Designing a minibinder against a DUF177 domain-containing protein

This site asks a binder to cover nonpolar side chains that lie among acidic ones, while also finding partners for exposed backbone on strands, helices and loops. The target is a DUF177 domain-containing protein, possibly one domain of it, and the binder is an 82-residue minibinder that meets it with two helices. All structures and binding outcomes here are computed, not measured.

Target sequence: MAQRTDSYDIGRLGLTSGEGRRVDLEVHVEPFEYGGSTYGVQPELVPLRLDISRTTGDGWALRMRFAAQVDGPCMRCLDPASPTFDVDSYEVHQPGAGDADLLSPYMGEELDVAGWARDALALALPAQIKCRPDCAGLCPKCGANLNEDPDHAHEAEPDPRWAKLSELKFD

Starting binder: DSELDLEDLDEDESQERFLERAQKFVHEIAEQVLEGAGGGELTEETLKAIKRYRSFKKMILKAREGDFSFEQFILAIIKILQ

Predicted starting complex, target first:
Amino acid sequence: MAQRTDSYDIGRLGLTSGEGRRVDLEVHVEPFEYGGSTYGVQPELVPLRLDISRTTGDGWALRMRFAAQVDGPCMRCLDPASPTFDVDSYEVHQPGAGDADLLSPYMGEELDVAGWARDALALALPAQIKCRPDCAGLCPKCGANLNEDPDHAHEAEPDPRWAKLSELKFD
Amino acid sequence: DSELDLEDLDEDESQERFLERAQKFVHEIAEQVLEGAGGGELTEETLKAIKRYRSFKKMILKAREGDFSFEQFILAIIKILQ
Repeated sequence: MAQRTDSYDIGRLGLTSGEGRRVDLEVHVEPFEYGGSTYGVQPELVPLRLDISRTTGDGWALRMRFAAQVDGPCMRCLDPASPTFDVDSYEVHQPGAGDADLLSPYMGEELDVAGWARDALALALPAQIKCRPDCAGLCPKCGANLNEDPDHAHEAEPDPRWAKLSELKFD
Repeated sequence: DSELDLEDLDEDESQERFLERAQKFVHEIAEQVLEGAGGGELTEETLKAIKRYRSFKKMILKAREGDFSFEQFILAIIKILQ
């Protein structure tokens, strides 16, 4: 029987401050519901690598890495989309810091690996899940698939309200 | 000419570009977290970065669930980055 490890007791590893352990787990990632459509995750049991580091104050620093395929309708043209995403996610649980914002929401009696993996995948998703990165989408006036008819054109004006977002700096 | 300074890009394109840049920034913070964790003690700067990362993650997940308007999403992200 393949063991599904949706929750993992990292406390039983017996790690002391500064020690780390790498474990390989398999988890089920529940489908997403976006815009009335279901976006399923493959494989059914997603192999993932969890790096576990014990920090001072009974804390943890955690890293999760996996790849998953997301299947559903393209958000621009409605054709089937099956992109793959690489996920690299971190969590910290630092109870000794006295700050609730430093407590991981995934740490209960055990680490909620499946819940973390699902959130990490959702965070890595683009704003639109597309059949191809350069999908042209559908004509808003008649519904034609612009990938199949690139010469199809109606006059459309850009919305200037969003132009300044590209100038935002994240440093 | 528009009296609203808001017509240059459609909303979907602006949101996608903003999210992509935000995701890259979050990845860079994650490398700082790993470097600090390798020493067994988290620096004050790493702890601050983790709090920003967690707030950012929460806001993106809420925006995907439709809890925020696009304007609220942008304002929340700007607040986290400051």

Mutations are always in the binder. Each candidate is built on the best design so far, the incumbent, and compared with it.

Carrying alanine 30 to isoleucine and leucine 61 to valine, the first candidate is predicted to be a weaker binder than the starting design. In that design, Ala30 on the first helix rests against the target's Tyr90, and Leu61 on the second against its Asp119 and Ala122. The candidate cannot be placed reliably. Both new residues branch at the beta carbon, which helices tolerate less well, but either could be responsible.

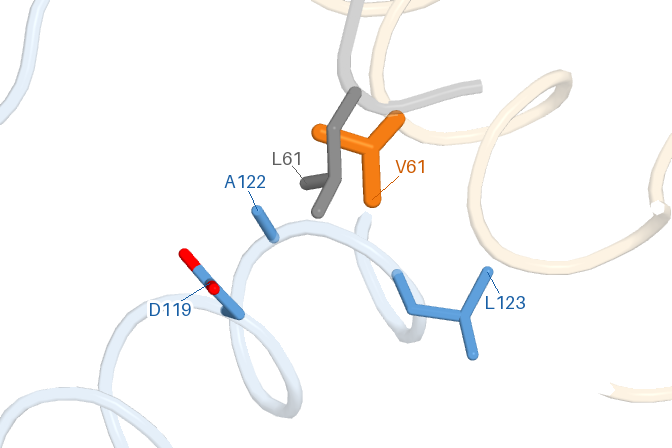
Leucine 61 to valine beside the target's Asp119, Ala122 and Leu123, with the old side chain gray, the new one orange and target residues blue. Dashes in these pictures mark polar contacts in a single prediction; some don't hold up in repeat predictions, and the text doesn't count them.

Per the model, alanine 37 to leucine with arginine 54 to asparagine probably raises affinity. On the first helix, Ala37 only grazes the target's Ala61, whereas leucine packs against its Val92. On the second, Asn54 keeps arginine's hydrogen bond to the target's Asp101 backbone but gives up the bond to Val92 and the salt bridge to Glu91. The binder shifts: its Tyr53 settles against the target's Tyr90, and its Lys57 leaves Tyr106 and bonds to the Tyr90 backbone. Added nonpolar burial and the new seating may outweigh the losses, though neither mutation can be credited alone. This becomes the incumbent.

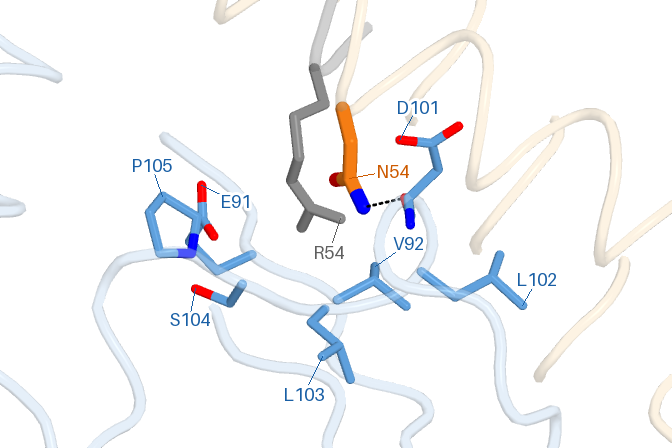
Arginine 54 to asparagine near the target's Glu91, Val92 and Asp101.

The predicted effect of glutamate 31 to lysine is neutral. Neither side chain at this first-helix position holds a steady contact with the target. Elsewhere, the binder's Glu16 loses its salt bridge to the target's Lys130 at no evident cost. The incumbent stays.

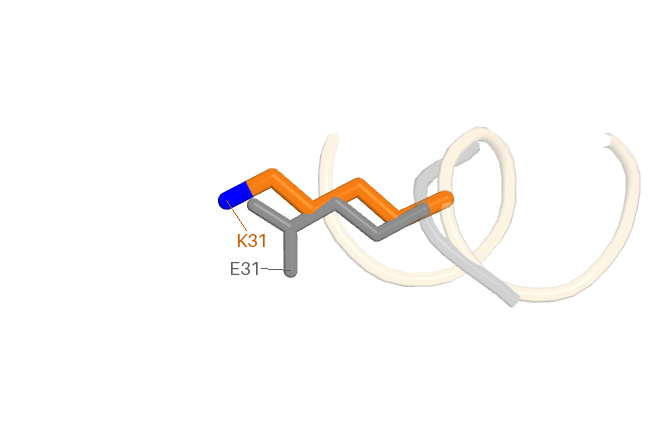
Glutamate 31 to lysine, with no target residue near enough to draw.

Isoleucine 50 to valine with arginine 64 to histidine seems, in the model, to hurt binding. Both lie on the second helix. Valine still touches the target's Val92 and Leu102, with one carbon fewer. Arg64 bonds to the backbone of the target's Ala122, Leu125 and Pro126; histidine keeps only the first of these and adds a bond to Tyr34. Its shorter reach is a plausible cost, but this pairing cannot separate the two mutations.

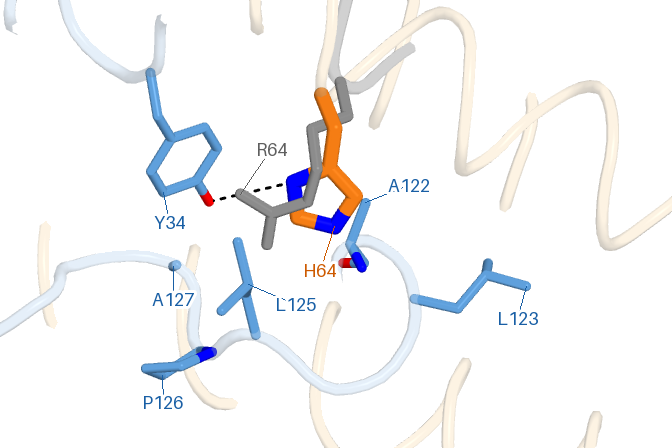
Arginine 64 to histidine near the target's Tyr34, Ala122, Leu125 and Pro126.

Predicted binding after isoleucine 50 to tryptophan and lysine 57 to aspartate is far weaker, and no dependable complex emerges. Tryptophan may be too bulky for isoleucine's place against the target's Val92 and Leu102. Lys57, on the second helix, forms a salt bridge with the target's Glu91, so aspartate would replace an attraction with a repulsion.

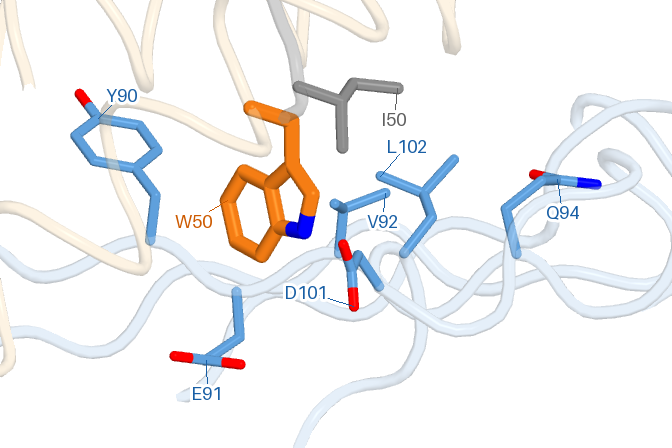
Isoleucine 50 to tryptophan near the target's Val92 and Leu102.

Lysine 51 to glycine with asparagine 54 to aspartate is expected to leave the binder holding the target much less tightly. Its position becomes uncertain. Lys51, on the second helix, pairs with the target's Asp99 and lies against Asp101 and Leu102. Glycine offers none of this and tends to loosen helices, while Asp54 would bring negative charge to an acidic patch.

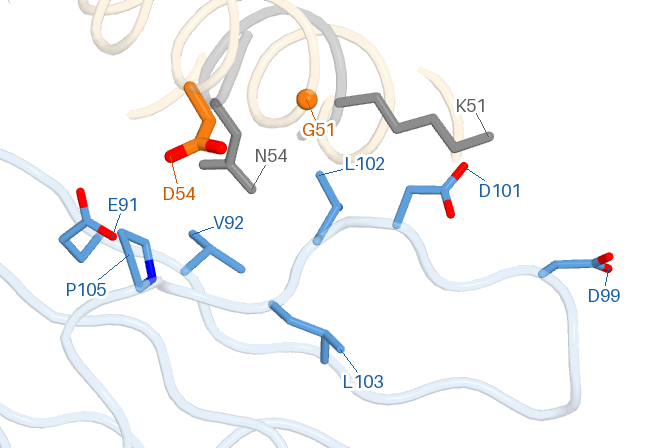
Lysine 51 to glycine and asparagine 54 to aspartate near the target's Asp99, Asp101 and Leu102.

Carrying glutamine 23 to methionine and asparagine 54 to lysine, the binder is predicted to be weaker than the incumbent, again without a reliable pose. Gln23, on the first helix, hydrogen-bonds to the backbone of the target's Leu123 and Leu125, which methionine cannot reproduce. Lysine suits the local charge but may not preserve Asn54's bond to the target's Asp101 backbone. The cause remains unresolved.

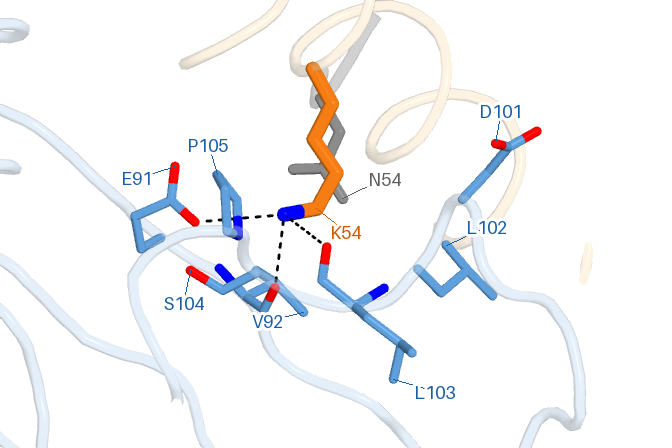
Asparagine 54 to lysine near the target's Glu91 and Asp101.

Per the model, leucine 42 to glutamine probably does not alter affinity. This loop leucine packs against the target's Gln94, while glutamine only brushes Gln94 and Thr56. The packing appears dispensable, and the incumbent stays.

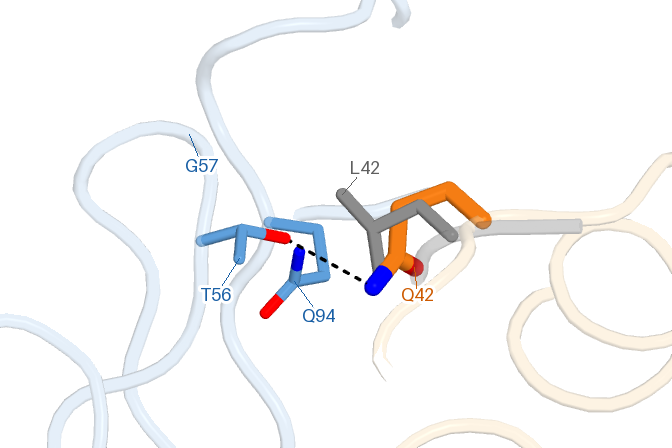
Leucine 42 to glutamine near the target's Thr56 and Gln94.

The computed effect of leucine 47 to glutamine is an improvement. Both side chains, on the second helix, lie against the target's Leu102, so the contacts do not explain the gain. An amide may simply suit a partly exposed position better. The mutation is carried forward.

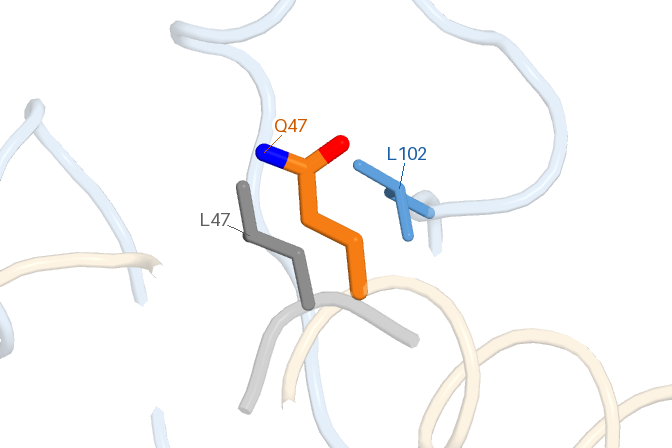
Leucine 47 to glutamine beside the target's Leu102.

Alanine 30 to methionine with lysine 57 to glutamate seems to hurt predicted binding badly. Methionine touches the target's Val92 as well as Tyr90. Glu57, however, puts negative charge near the target's Glu91 and loses lysine's salt bridge, its bond to the Tyr90 backbone and its packing on Leu123, touching Pro105 instead. The binder shifts, and its Gln23 loses the bond to the target's Leu125. Repulsion would fit both acidic replacements of Lys57, though neither is tested alone.

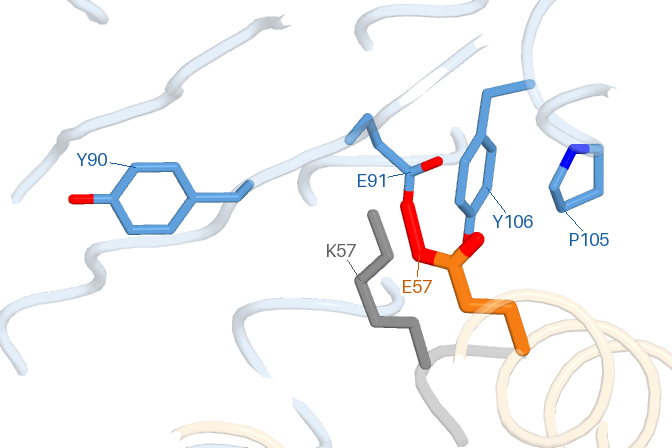
Lysine 57 to glutamate near the target's Tyr90, Glu91 and Pro105, with the old binder laid onto the new pose.

Modelled binding after glutamate 31 to lysine, now on the Gln47 incumbent, is about the same. Once more neither residue engages the target steadily, so the charge here appears unimportant. Glutamate stays.

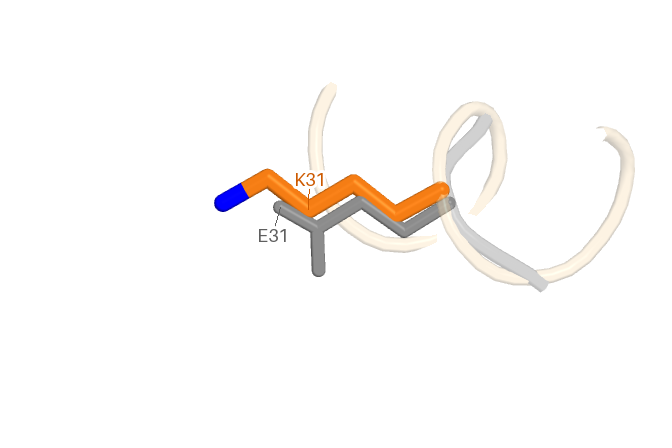
Glutamate 31 to lysine, again with no target residue within drawing range.

Glutamate 16 to arginine is expected to leave the binder gripping less tightly. On the first helix, Glu16 rests on the target's Ala127; arginine also reaches Gln128, and the pose shifts. The target's nearby Lys130 may disfavor a positive neighbor, although the incumbent shows no steady salt bridge there.

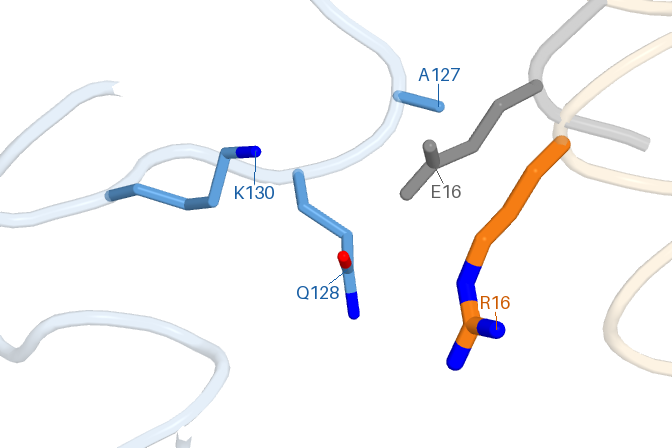
Glutamate 16 to arginine near the target's Ala127, Gln128 and Lys130.

Carrying glutamate 16 to tyrosine, the binder is predicted to be weaker than the incumbent. Tyrosine also touches the target's Ala127 and Gln128, and the binder's Glu20 gains contact with Ala127. Since a neutral replacement loses too, repulsion cannot be the whole explanation. Both replacements add bulk and remove an acid near the target's Lys130, and either feature could matter.

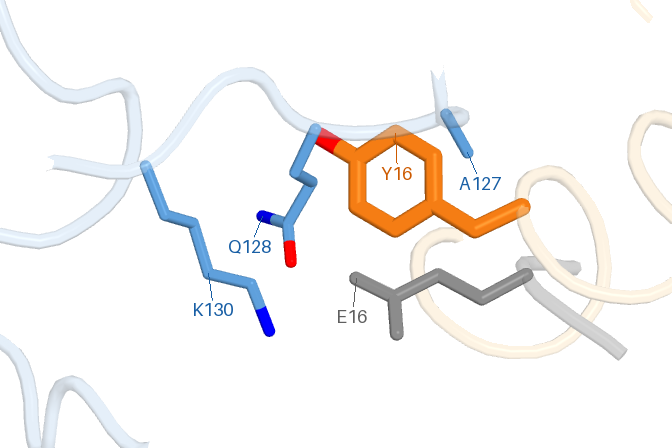
Glutamate 16 to tyrosine near the target's Ala127, Gln128 and Lys130.

Per the model, glutamine 23 to phenylalanine with lysine 51 to glycine probably lowers affinity sharply. No trustworthy pose results. Phenylalanine cannot supply glutamine's bonds to the target's Leu123 and Leu125 backbone, and glycine again removes the salt bridge to Asp99. Two polar anchors go at once, so their shares are unknown.

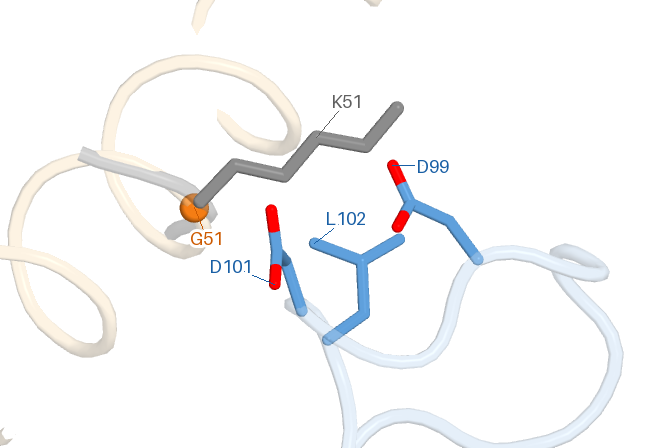
Lysine 51 to glycine near the target's Asp99, Asp101 and Leu102.

The predicted effect of isoleucine 50 to aspartate with arginine 64 to alanine is a large reduction, with no settled placement. Aspartate would press a charge against the target's nonpolar Val92 and Leu102. Alanine can neither make arginine's backbone bonds nor reach as far toward the target's Tyr34 and Leu125. Either could be enough.

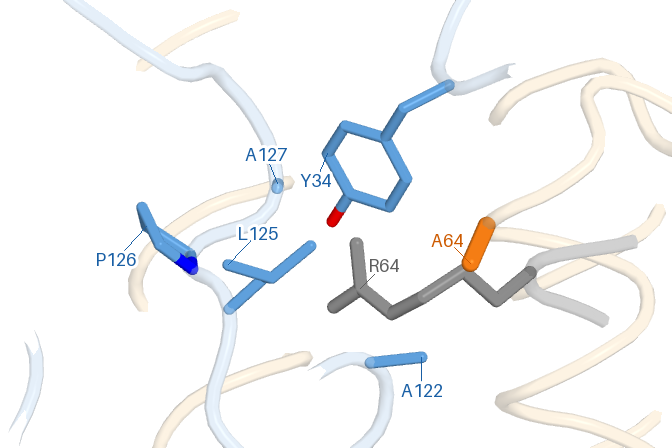
Arginine 64 to alanine near the target's Tyr34, Ala122, Leu125 and Pro126.

Histidine 27 to tyrosine with tyrosine 53 to phenylalanine seems to help binding in the model. On the first helix, His27 scarcely reaches the target's Asp88, while the longer tyrosine bonds to its backbone. On the second, Phe53 keeps the ring packing against the target's Tyr90 but loses the hydroxyl's bond to that backbone. The binder's Leu61 also gains contact with the target's Ala122. The new bond may contribute, but the mutations are not separated, and both enter the incumbent.

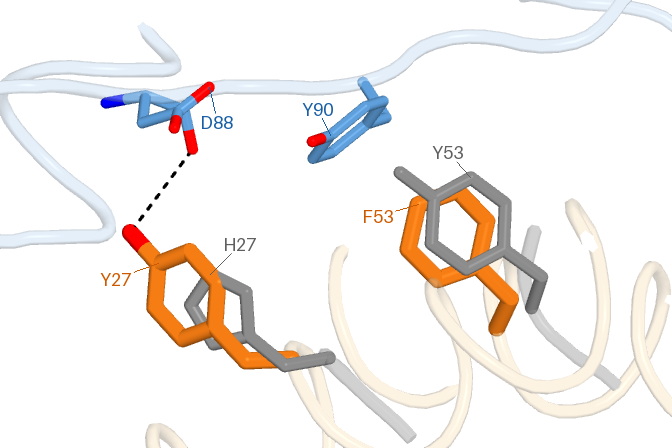
Histidine 27 to tyrosine and tyrosine 53 to phenylalanine near the target's Asp88 and Tyr90.

Predicted binding after isoleucine 50 to valine alone is far weaker. Valine still touches the target's Val92 and Leu102, so the contacts do not account for so large a drop. It may fill the space less completely and, as a beta-branched residue shorter than isoleucine, offer little in return. This also suggests that Val50 contributed to the earlier loss alongside His64.

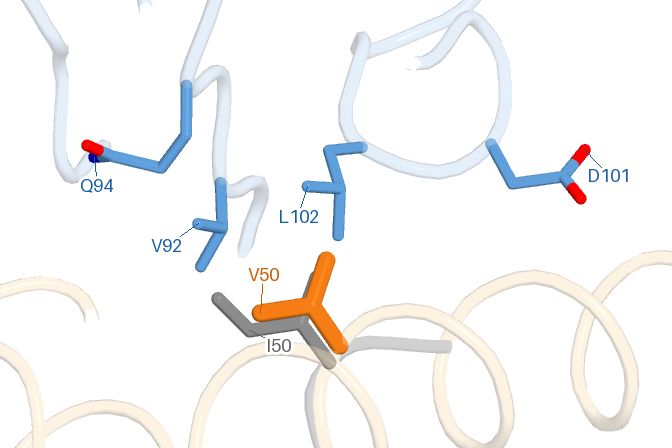
Isoleucine 50 to valine near the target's Val92 and Leu102.

Alanine 30 to glycine with glutamate 31 to lysine is expected to leave the binder holding on less tightly. Glycine loses alanine's contact with the target's Tyr90, and the binder's Tyr27 moves onto that ring, giving up its bond to Asp88. Lys31 has no steady partner and was neutral alone on earlier incumbents, making glycine the likelier cause.

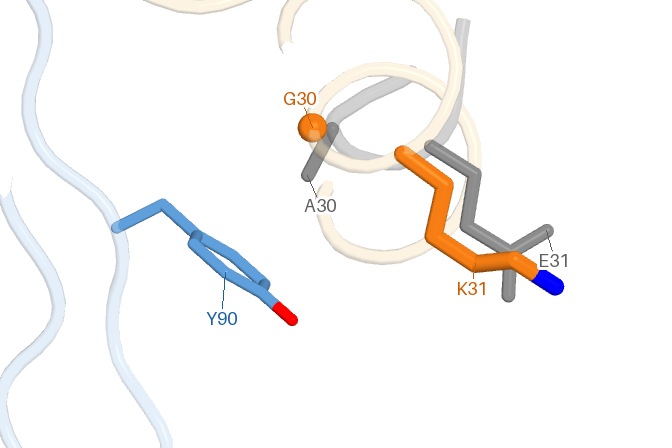
Alanine 30 to glycine and glutamate 31 to lysine, with the target's Tyr90.

The best design overall carries Tyr27, Leu37, Gln47, Phe53 and Asn54. It is predicted to bind far better than the starting design, with a confidently modelled interface.

Final binder: DSELDLEDLDEDESQERFLERAQKFVYEIAEQVLEGLGGGELTEETQKAIKRFNSFKKMILKAREGDFSFEQFILAIIKILQ

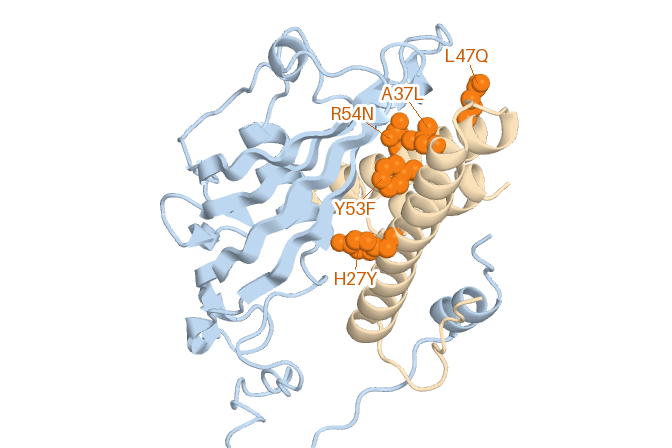
The final complex, with the target pale blue, the binder pale orange and side chains that differ from the start as orange spheres.

The predictions favor closely fitted nonpolar cover over the target's Tyr90, Val92 and Leu102. Binder position 50 has the clearest requirement, isoleucine, since even valine costs heavily. Around it, the best design uses a small alanine at 30, leucine at 37 and an aromatic ring at 53, with glutamine preferred to leucine at 47. Leu61 covers the target's Ala122 and Leu123.

They also favor binder side chains that bond to target backbone: Gln23 to Leu123 and Leu125, Tyr27 to Asp88, Asn54 to Asp101, and Arg64 to Ala122, Leu125 and Pro126. Lysines at 51 and 57 answer the target's Asp99 and Glu91, and glutamate is preferred at 16, near its Lys130. Apart from positions 16, 47 and 50, these preferences rest on paired mutations. The predictions argue against acids at binder positions 50, 54 and 57, glycine at 30 and 51, and nonpolar replacements for Gln23. Positions 31 and 42 tolerate the changes tried, and the binder's Glu65 remains an untested like charge near the target's Asp119.